Scientist: The target is aryl-sulfate sulfotransferase from Undibacter mobilis. Let's have both sequences before any changes.

Target: MNSAITKRSVLINGHKTSISLEDMFWHALKDIAAVQRVSATALLVQINQTRGATNLSSAVRQFVMAYYINLVSDLRKSLTPGARAA

Starting binder: MESIKEEYKKKLREFIKYVEQNGSEEEREDQAQLLLLIMLKFVVAAPESNLKKALEFAYNFLDNIDIYSFEQLKEVAKKFIEFIDELE

Modelled complex:
Amino acid sequence: MNSAITKRSVLINGHKTSISLEDMFWHALKDIAAVQRVSATALLVQINQTRGATNLSSAVRQFVMAYYINLVSDLRKSLTPGARAA
Amino acid sequence: MESIKEEYKKKLREFIKYVEQNGSEEEREDQAQLLLLIMLKFVVAAPESNLKKALEFAYNFLDNIDIYSFEQLKEVAKKFIEFIDELE
């Protein structure tokens, strides 16, 4: 079930860590990693280093959401009438 | 577009089923985020001809995301399925 949480083992800085994510968030993370030309593991390391008090699964969700909000925001700007006036 | 429409309607039906089986106000924020992700990915996948309508739906949800109750999230998902069905 795409909305169900799946527990996954990942390797972060030489240590196996468990992450619990919905499949849709996991696949989105991998898509972003591919666009950025890094491995999913490298992206997870970056997120883990910057998460502060937020647990890793929540930090990944936040990262994925920010990425897509920004991408969709750019699409919305392409429809703004001011863009045609310029 | 027919395969994209069916793919996203399936995701939304699974979301509705999960929310019905696991209904808890404590999960509201996580479920709102999941529904938003489904909408945003649909916007990215949609053909340009449907882009304006898809954006409008997604931004209306995003602008109100913090005020939707848990039950309202389920209703929004149902309305999004109807919206997808109406697209060319």

Colleague: The structures and the binding effects I'll describe are plausible, but all of them are computed, and none has been measured.

Scientist: Start with leucine 40 to methionine plus tyrosine 59 to glutamate. In the parent, binder Leu40 on helix 2 packs against the target's Tyr68, Ile69 and Val72, and binder Tyr59 on helix 3 packs against target Val72 and Arg76. Does this variant retain less affinity for the target than the parent?

Colleague: No, it is predicted to retain about the same, so the parent stays as it was. Met40 keeps all of Leu40's neighbors and also reaches target Met65. Glu59 gives up the packing but forms a salt bridge with Arg76. Probably the new charge pairing makes up for the lost aromatic contact, though with both changes made together that is only an inference.

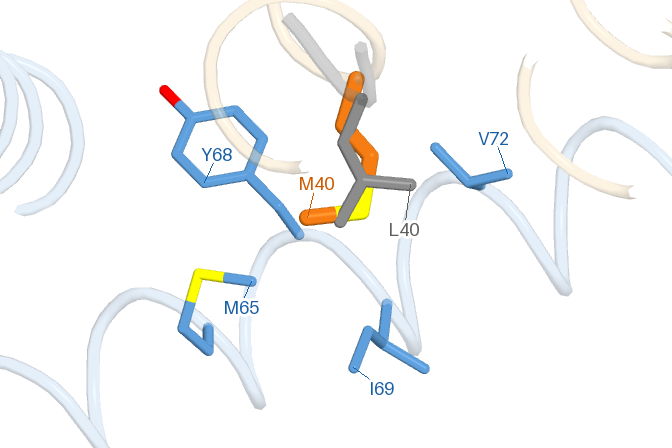
Close-up of leucine 40 to methionine, with the old side chain in gray, the new one in orange and target residues Met65, Tyr68, Ile69 and Val72 in blue. Dashes in these pictures mark polar contacts in a single prediction; the discussion ignores those that don't recur across predictions.

Scientist: Now the same leucine 40 to methionine, this time with lysine 11 to phenylalanine. Binder Lys11, on helix 1, lies against the target's Met24. Is this variant an improvement over the parent?

Colleague: Yes, a predicted improvement, and it becomes the new parent with both replacements. Phe11 covers target Met1 as well as Met24, and Met40 again adds Met65. Elsewhere, binder Asp30 gains a salt bridge with target Arg61, and binder Gln33 a hydrogen bond to the same arginine. A likely reason is that a greasy aromatic ring suits two methionines better than a charged lysine does. Still, the two replacements arrive together, so neither can claim the gain.

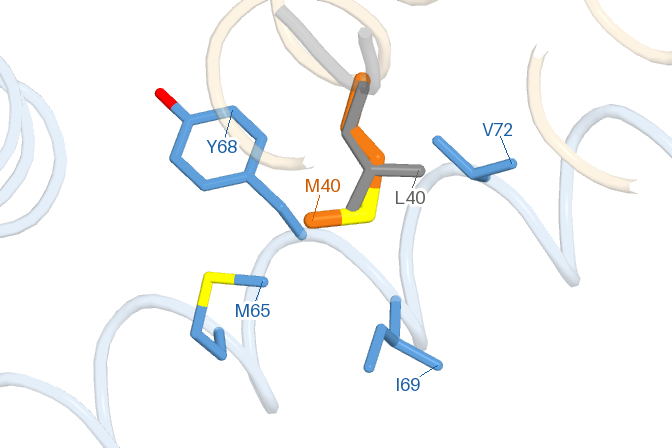
Close-up of leucine 40 to methionine in the variant that also carries lysine 11 to phenylalanine, with target residues Met65, Tyr68, Ile69 and Val72.

Scientist: Next, take methionine 40 back to leucine, and add glutamate 14 to proline and glutamine 31 to methionine. Met40 touches target Met65, Tyr68, Ile69 and Val72. Glu14, on helix 1, rests on target Met1, and Gln31, on helix 2, has no steady contact. Is this variant worse at binding than the parent?

Colleague: Yes, it is predicted to be worse, so the parent is unchanged. Leu40 loses Met65, Pro14 makes only slight contact with the target's first few residues, and Met31 still finds no partner. The Asp30 and Gln33 links to Arg61 disappear too. Proline tends to disrupt a helix, which may contribute, but the three replacements can't be separated.

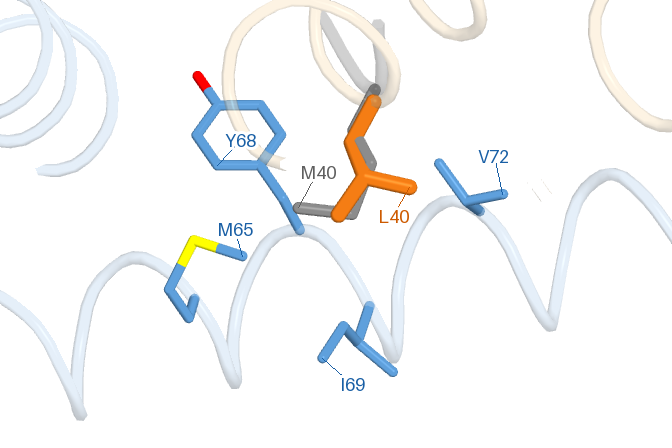
Close-up of methionine 40 to leucine, with target residues Met65, Tyr68, Ile69 and Val72.

Scientist: Staying on helix 2: glutamine 31 to leucine, leucine 34 to phenylalanine and leucine 37 to methionine. Gln31 is still without a steady contact. Leu34 packs on the target's Ser3, Glu22, Met24 and Phe25, while Leu37 sits among target Met24, Phe25, Val64, Met65 and Tyr68. Would that be a gain or a loss?

Colleague: A loss, and a large one by prediction; the parent stands. Yet Met37 keeps every neighbor Leu37 had, and Phe34 gives up only Ser3. What goes missing lies mostly elsewhere: both polar links to Arg61, and binder Tyr18's contact with target Ala4. The bulkier Phe34 may fit poorly, but the contacts don't fully explain so large a drop.

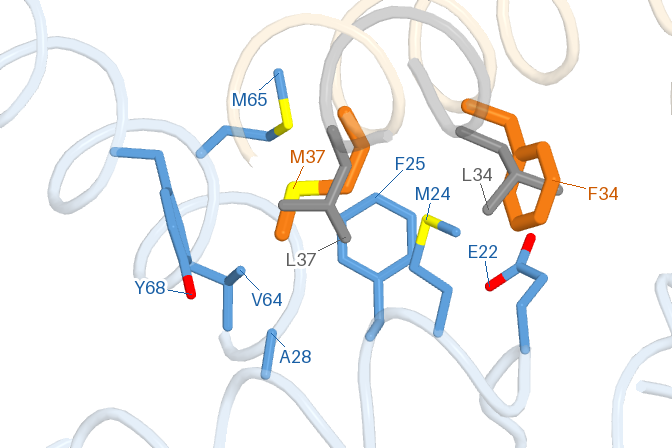
Close-up of leucine 34 to phenylalanine and leucine 37 to methionine, with target residues Glu22, Met24, Phe25, Ala28, Val64, Met65 and Tyr68.

Scientist: Then leucine 34 to valine with lysine 41 to arginine. Leu34's contacts are as before. Lys41, also on helix 2, packs on target Met24 and Tyr68, hydrogen-bonds to Tyr68 and forms a salt bridge with target Asp31. True or false: this makes the binder a weaker binder of the target.

Colleague: False; its predicted binding barely shifts, and the parent is kept. Val34, being smaller, loses Ser3 and Met24. Arg41 keeps the salt bridge and picks up target Ala28, though the hydrogen bond to Tyr68 goes. Binder Gln31 now hydrogen-bonds to Ser3, while Asp30 ends up near Glu22, a like charge. My reading is that arginine works here because it preserves the positive charge facing Asp31.

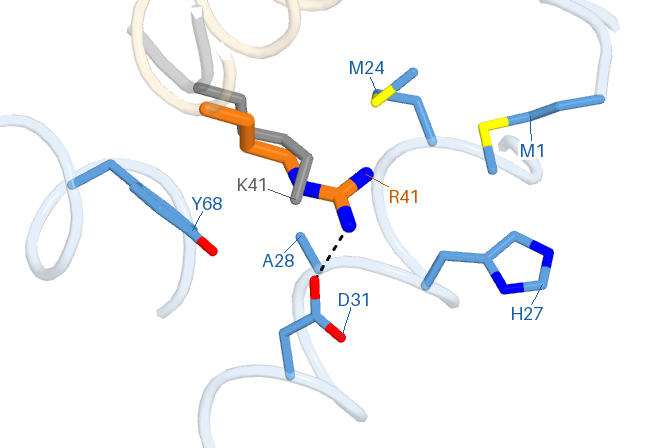
Close-up of lysine 41 to arginine, with target residues Met1, Met24, His27, Ala28, Asp31 and Tyr68.

Scientist: What about tyrosine 18 to methionine with leucine 37 to isoleucine? Tyr18, on helix 1, packs on target Ser3 and Ala4, and Leu37 fills the same greasy patch as before. Does the variant retain less affinity than the parent?

Colleague: Yes, it is predicted to retain less, so neither replacement is kept. Ile37 touches everything Leu37 did. Met18 loses Ala4, and binder Met40 no longer reaches Met65. Isoleucine's different shape may seat the helix less well, but the contact list alone doesn't settle it.

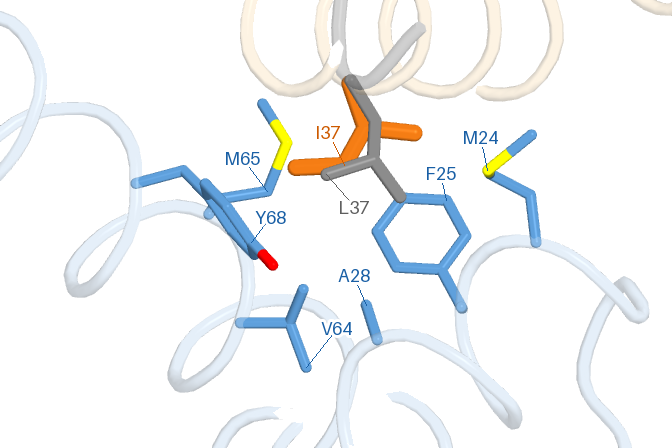
Close-up of leucine 37 to isoleucine, with target residues Met24, Phe25, Ala28, Val64, Met65 and Tyr68.

Scientist: Now glutamine 33 to tyrosine and leucine 55 to phenylalanine. Gln33, on helix 2, hydrogen-bonds to target Arg61. Leu55, on helix 3, packs on target Arg76 and Leu79. Is this variant an improvement over the parent?

Colleague: No, it's predicted to be a big step backward, and the parent remains. Phe55 actually gains contacts, adding target Val72 and Leu75. Tyr33, though, only grazes Phe25 and Met65. The Asp30 salt bridge with Arg61 is lost, and Met40 lets go of Met65 and Tyr68. It seems likely that the added bulk disturbs the rest of the interface, so extra contact at one position doesn't pay for it.

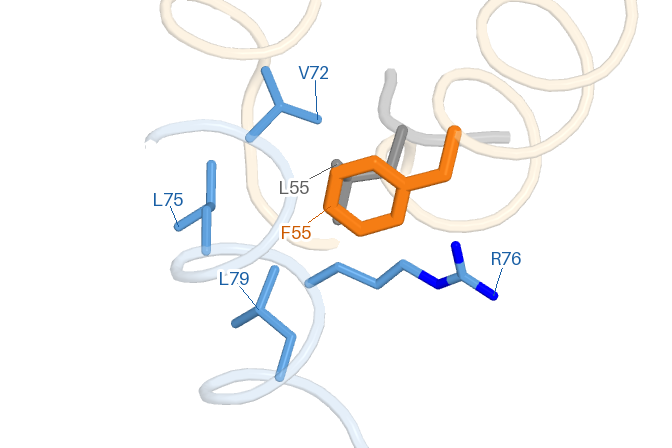
Close-up of leucine 55 to phenylalanine, with target residues Val72, Leu75, Arg76 and Leu79.

Scientist: Tyrosine 18 to valine, with aspartate 30 to tyrosine. Tyr18 still covers Ser3 and Ala4. Asp30, at the start of helix 2, packs on target Arg61, pairs with it in a salt bridge and hydrogen-bonds to it through its own backbone. Is this variant worse at binding than the parent?

Colleague: Yes, predicted to be worse; the parent carries on. Tyr30 has only faint contact with Glu22 and Arg61, Val18 hardly meets Ser3, and Gln33 loses its hydrogen bond to Arg61. The probable reason is that tyrosine has no negative charge to offer the arginine, though the smaller Val18 may share the blame.

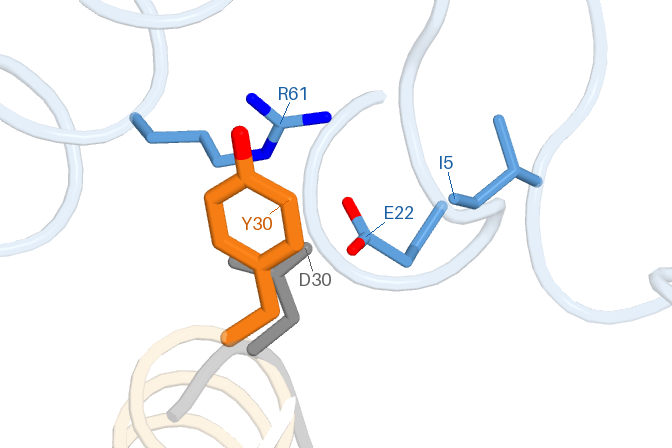
Close-up of aspartate 30 to tyrosine, with target residues Ile5, Glu22 and Arg61.

Scientist: Three together: tyrosine 18 to histidine, lysine 41 to arginine and tyrosine 59 to phenylalanine. Tyr18 packs on Ser3 and Ala4. Lys41 has its salt bridge with Asp31, its hydrogen bond to Tyr68 and its packing on Met24 and Tyr68. Tyr59 packs on Val72 and Arg76. Would that be a gain or a loss?

Colleague: A gain, by prediction, and all three replacements pass into the new parent. His18 holds both of Tyr18's neighbors. Arg41 keeps everything Lys41 had and adds Ala28. Phe59 adds target Ser73, and Leu55 shifts from Leu79 toward Val72 and Leu75. Arginine's larger charged group probably helps it pair with Asp31 while covering more surface, but the gain belongs to the set.

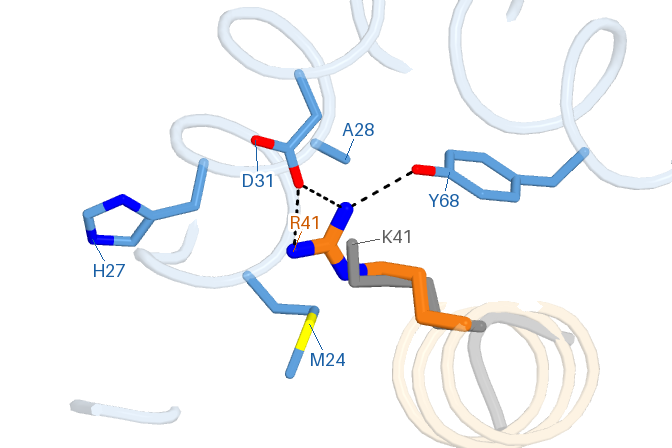
Close-up of lysine 41 to arginine, with target residues Met24, His27, Ala28, Asp31 and Tyr68.

Scientist: From that parent: phenylalanine 11 to histidine, phenylalanine 59 to glutamate and lysine 74 to isoleucine. Phe11 covers Met1 and Met24, Phe59 packs on Val72, Ser73 and Arg76, and Lys74, on helix 4, has no steady contact. True or false: this makes a weaker binder of the target.

Colleague: False; the predicted binding hardly moves, and the parent stays. His11 keeps both methionines, Glu59 swaps packing for a salt bridge with Arg76, and Ile74 remains without a partner. As in the first variant, charge pairing with Arg76 seems able to stand in for an aromatic ring.

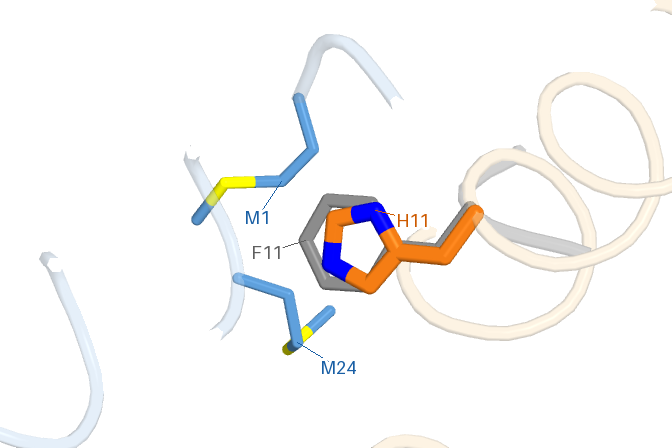
Close-up of phenylalanine 11 to histidine, with target residues Met1 and Met24.

Scientist: Methionine 40 to valine, with lysine 52 to isoleucine. Met40 spans Met65, Tyr68, Ile69 and Val72; Lys52, on helix 3, only skims target Leu79. Does this variant retain less affinity than the parent?

Colleague: Yes, less is the prediction, and the parent holds. Val40 loses Met65 and Ile69, while Ile52 does no more than Lys52 did. Binder Phe15 loses its backbone hydrogen bond to Ser3, and Gln33 loses Arg61 and Met65. Valine is probably too short to cover the patch that methionine spans.

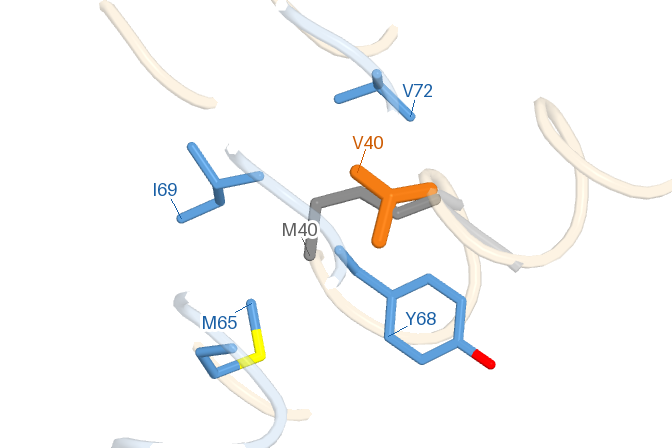
Close-up of methionine 40 to valine, with target residues Met65, Tyr68, Ile69 and Val72.

Scientist: Arginine 41 to tryptophan, leucine 51 to glutamate and leucine 55 to valine. Arg41 has its salt bridge with Asp31, its hydrogen bond to Tyr68 and its packing on Met24, Ala28 and Tyr68. On helix 3, Leu51 packs on Leu79, and Leu55 on Val72, Leu75 and Arg76. Is this an improvement over the parent?

Colleague: No, it's a large step backward in the predictions, so the parent is untouched. Trp41 adds target His27 but loses both polar links. Glu51 reaches Leu75 and Leu79, Val55 drops Leu75, and binder Glu56 gains a salt bridge with Arg76. A plausible cause is that tryptophan leaves Asp31 without a positive partner, though the helix 3 replacements may matter too.

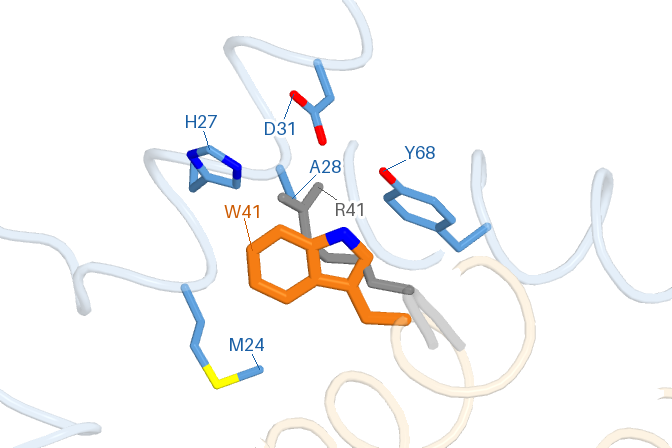
Close-up of arginine 41 to tryptophan, with target residues Met24, His27, Ala28, Asp31 and Tyr68.

Scientist: And arginine 41 to histidine with leucine 51 to isoleucine, starting from those same contacts? Is that variant worse than the parent?

Colleague: Yes, it is predicted to be worse, and Arg41 and Leu51 stay. His41 retains the packing and hydrogen-bonds to Asp31, but the salt bridge is gone. Ile51 trades Leu79 for Leu75, and contacts with Arg61 weaken. Histidine is smaller than arginine and usually carries less positive charge, which may be why it falls short.

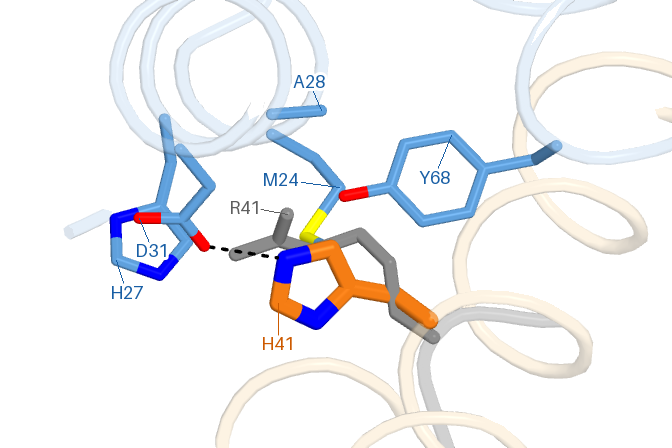
Close-up of arginine 41 to histidine, with target residues Met24, His27, Ala28, Asp31 and Tyr68.

Scientist: Aspartate 30 to glutamate and leucine 37 to glutamine. Asp30 grips Arg61, and Leu37 sits among Met24, Phe25, Val64, Met65 and Tyr68. A gain or a loss?

Colleague: A loss, predicted to be large; the parent remains. The model can't place this variant reliably on the target, so there are no new contacts to read. The likelier culprit is Gln37, a polar side chain in a greasy pocket, since Glu30 at least keeps the negative charge. That remains an inference.

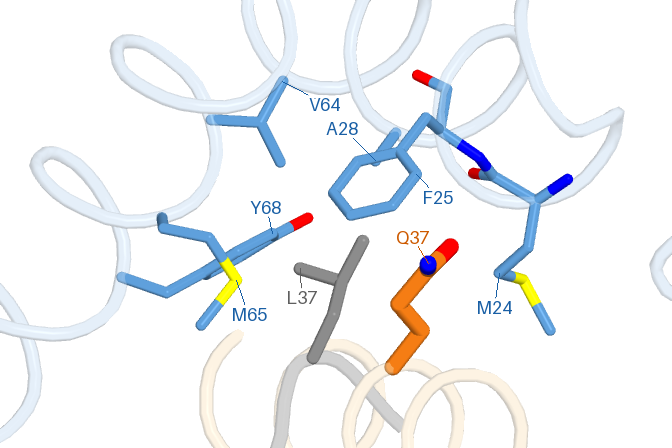
Close-up of leucine 37 to glutamine, with target residues Met24, Phe25, Ala28, Val64, Met65 and Tyr68.

Scientist: Leucine 37 to histidine, methionine 40 to serine and phenylalanine 59 to glutamate. Leu37 and Met40 cover neighboring parts of the greasy surface around Tyr68, and Phe59 packs on Val72, Ser73 and Arg76. True or false: this gives a weaker binder.

Colleague: True, much weaker by prediction, and the parent is kept. Again there is no trustworthy placement, so no contacts to compare. Glu59 appears in two variants that hold level, so suspicion falls on His37 and Ser40, which put more polar side chains against a greasy surface.

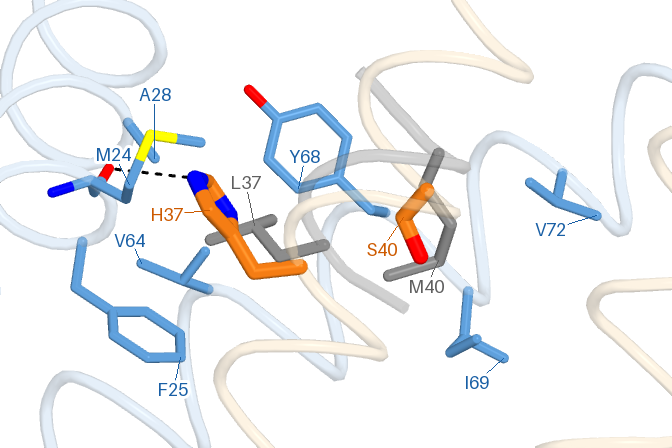
Close-up of leucine 37 to histidine and methionine 40 to serine, with target residues Met24, Phe25, Ala28, Val64, Tyr68, Ile69 and Val72.

Scientist: Leucine 34 to isoleucine, lysine 52 to leucine and phenylalanine 59 to methionine. Leu34 packs on Ser3, Glu22, Met24 and Phe25, Lys52 skims Leu79, and Phe59 is as before. Does this variant retain less affinity than the parent?

Colleague: Yes, it is predicted to retain less, so the parent stands. Ile34 keeps only Glu22, Met59 loses Ser73, and Leu52 gains nothing. Phe11 loses Met1, and the backbone hydrogen bonds from Phe15 to Ser3 and from Asp30 to Arg61 go as well. Poorer packing at position 34 is a reasonable suspect, but not an isolated one.

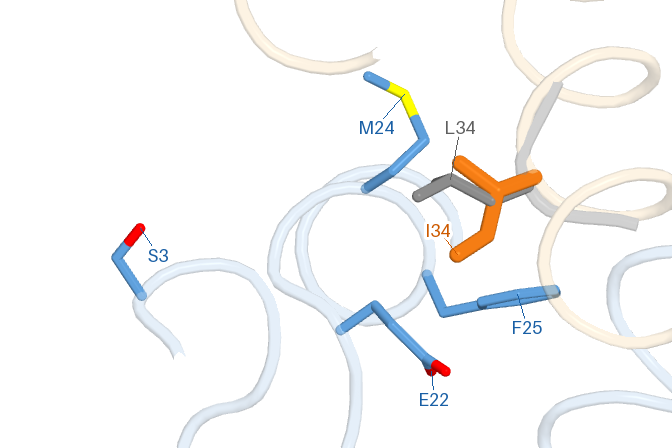
Close-up of leucine 34 to isoleucine, with target residues Ser3, Glu22, Met24 and Phe25.

Scientist: So which design is the overall best?

Colleague: The parent that gained His18, Arg41 and Phe59 on top of Phe11 and Met40. It is predicted to bind better than the starting design.

Final binder: MESIKEEYKKFLREFIKHVEQNGSEEEREDQAQLLLLIMMRFVVAAPESNLKKALEFAFNFLDNIDIYSFEQLKEVAKKFIEFIDELE

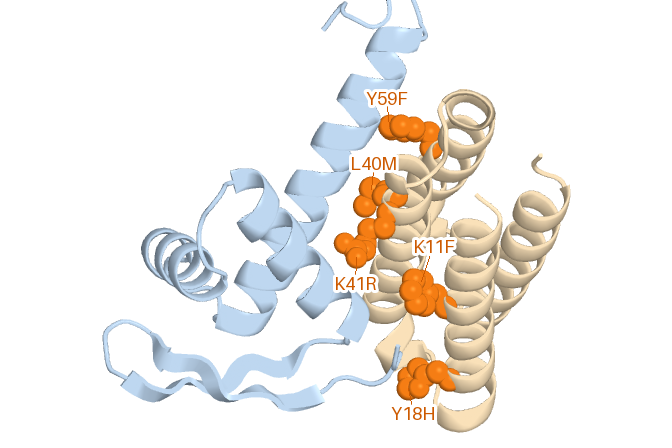
The whole final complex, with the target in pale blue, the binder in pale orange and the side chains that differ from the start as orange spheres.

Scientist: What does this target want from a binder?

Colleague: The predictions favor a greasy helix 2 with charges at its edges. Position 37 wants leucine: methionine, isoleucine, glutamine and histidine all appear only in variants that lose ground. Position 40 favors a long, greasy side chain such as methionine. Leucine may serve, but valine and serine are best avoided. Position 34 suits leucine; valine held level in one pairing, while phenylalanine and isoleucine came with losses.

For charge, position 41 favors arginine, or lysine, facing Asp31, rather than tryptophan or histidine. Position 30 favors aspartate facing Arg61, and glutamine at 33 supports it.

On helix 1, position 11 suits an aromatic ring against Met1 and Met24, and position 18 suits tyrosine or histidine more than methionine or valine. On helix 3, leucines at 51 and 55 look worth keeping, while position 59 accepts an aromatic ring or a glutamate that pairs with Arg76. Most of these replacements were made in combination, so treat each preference as a lead rather than a rule.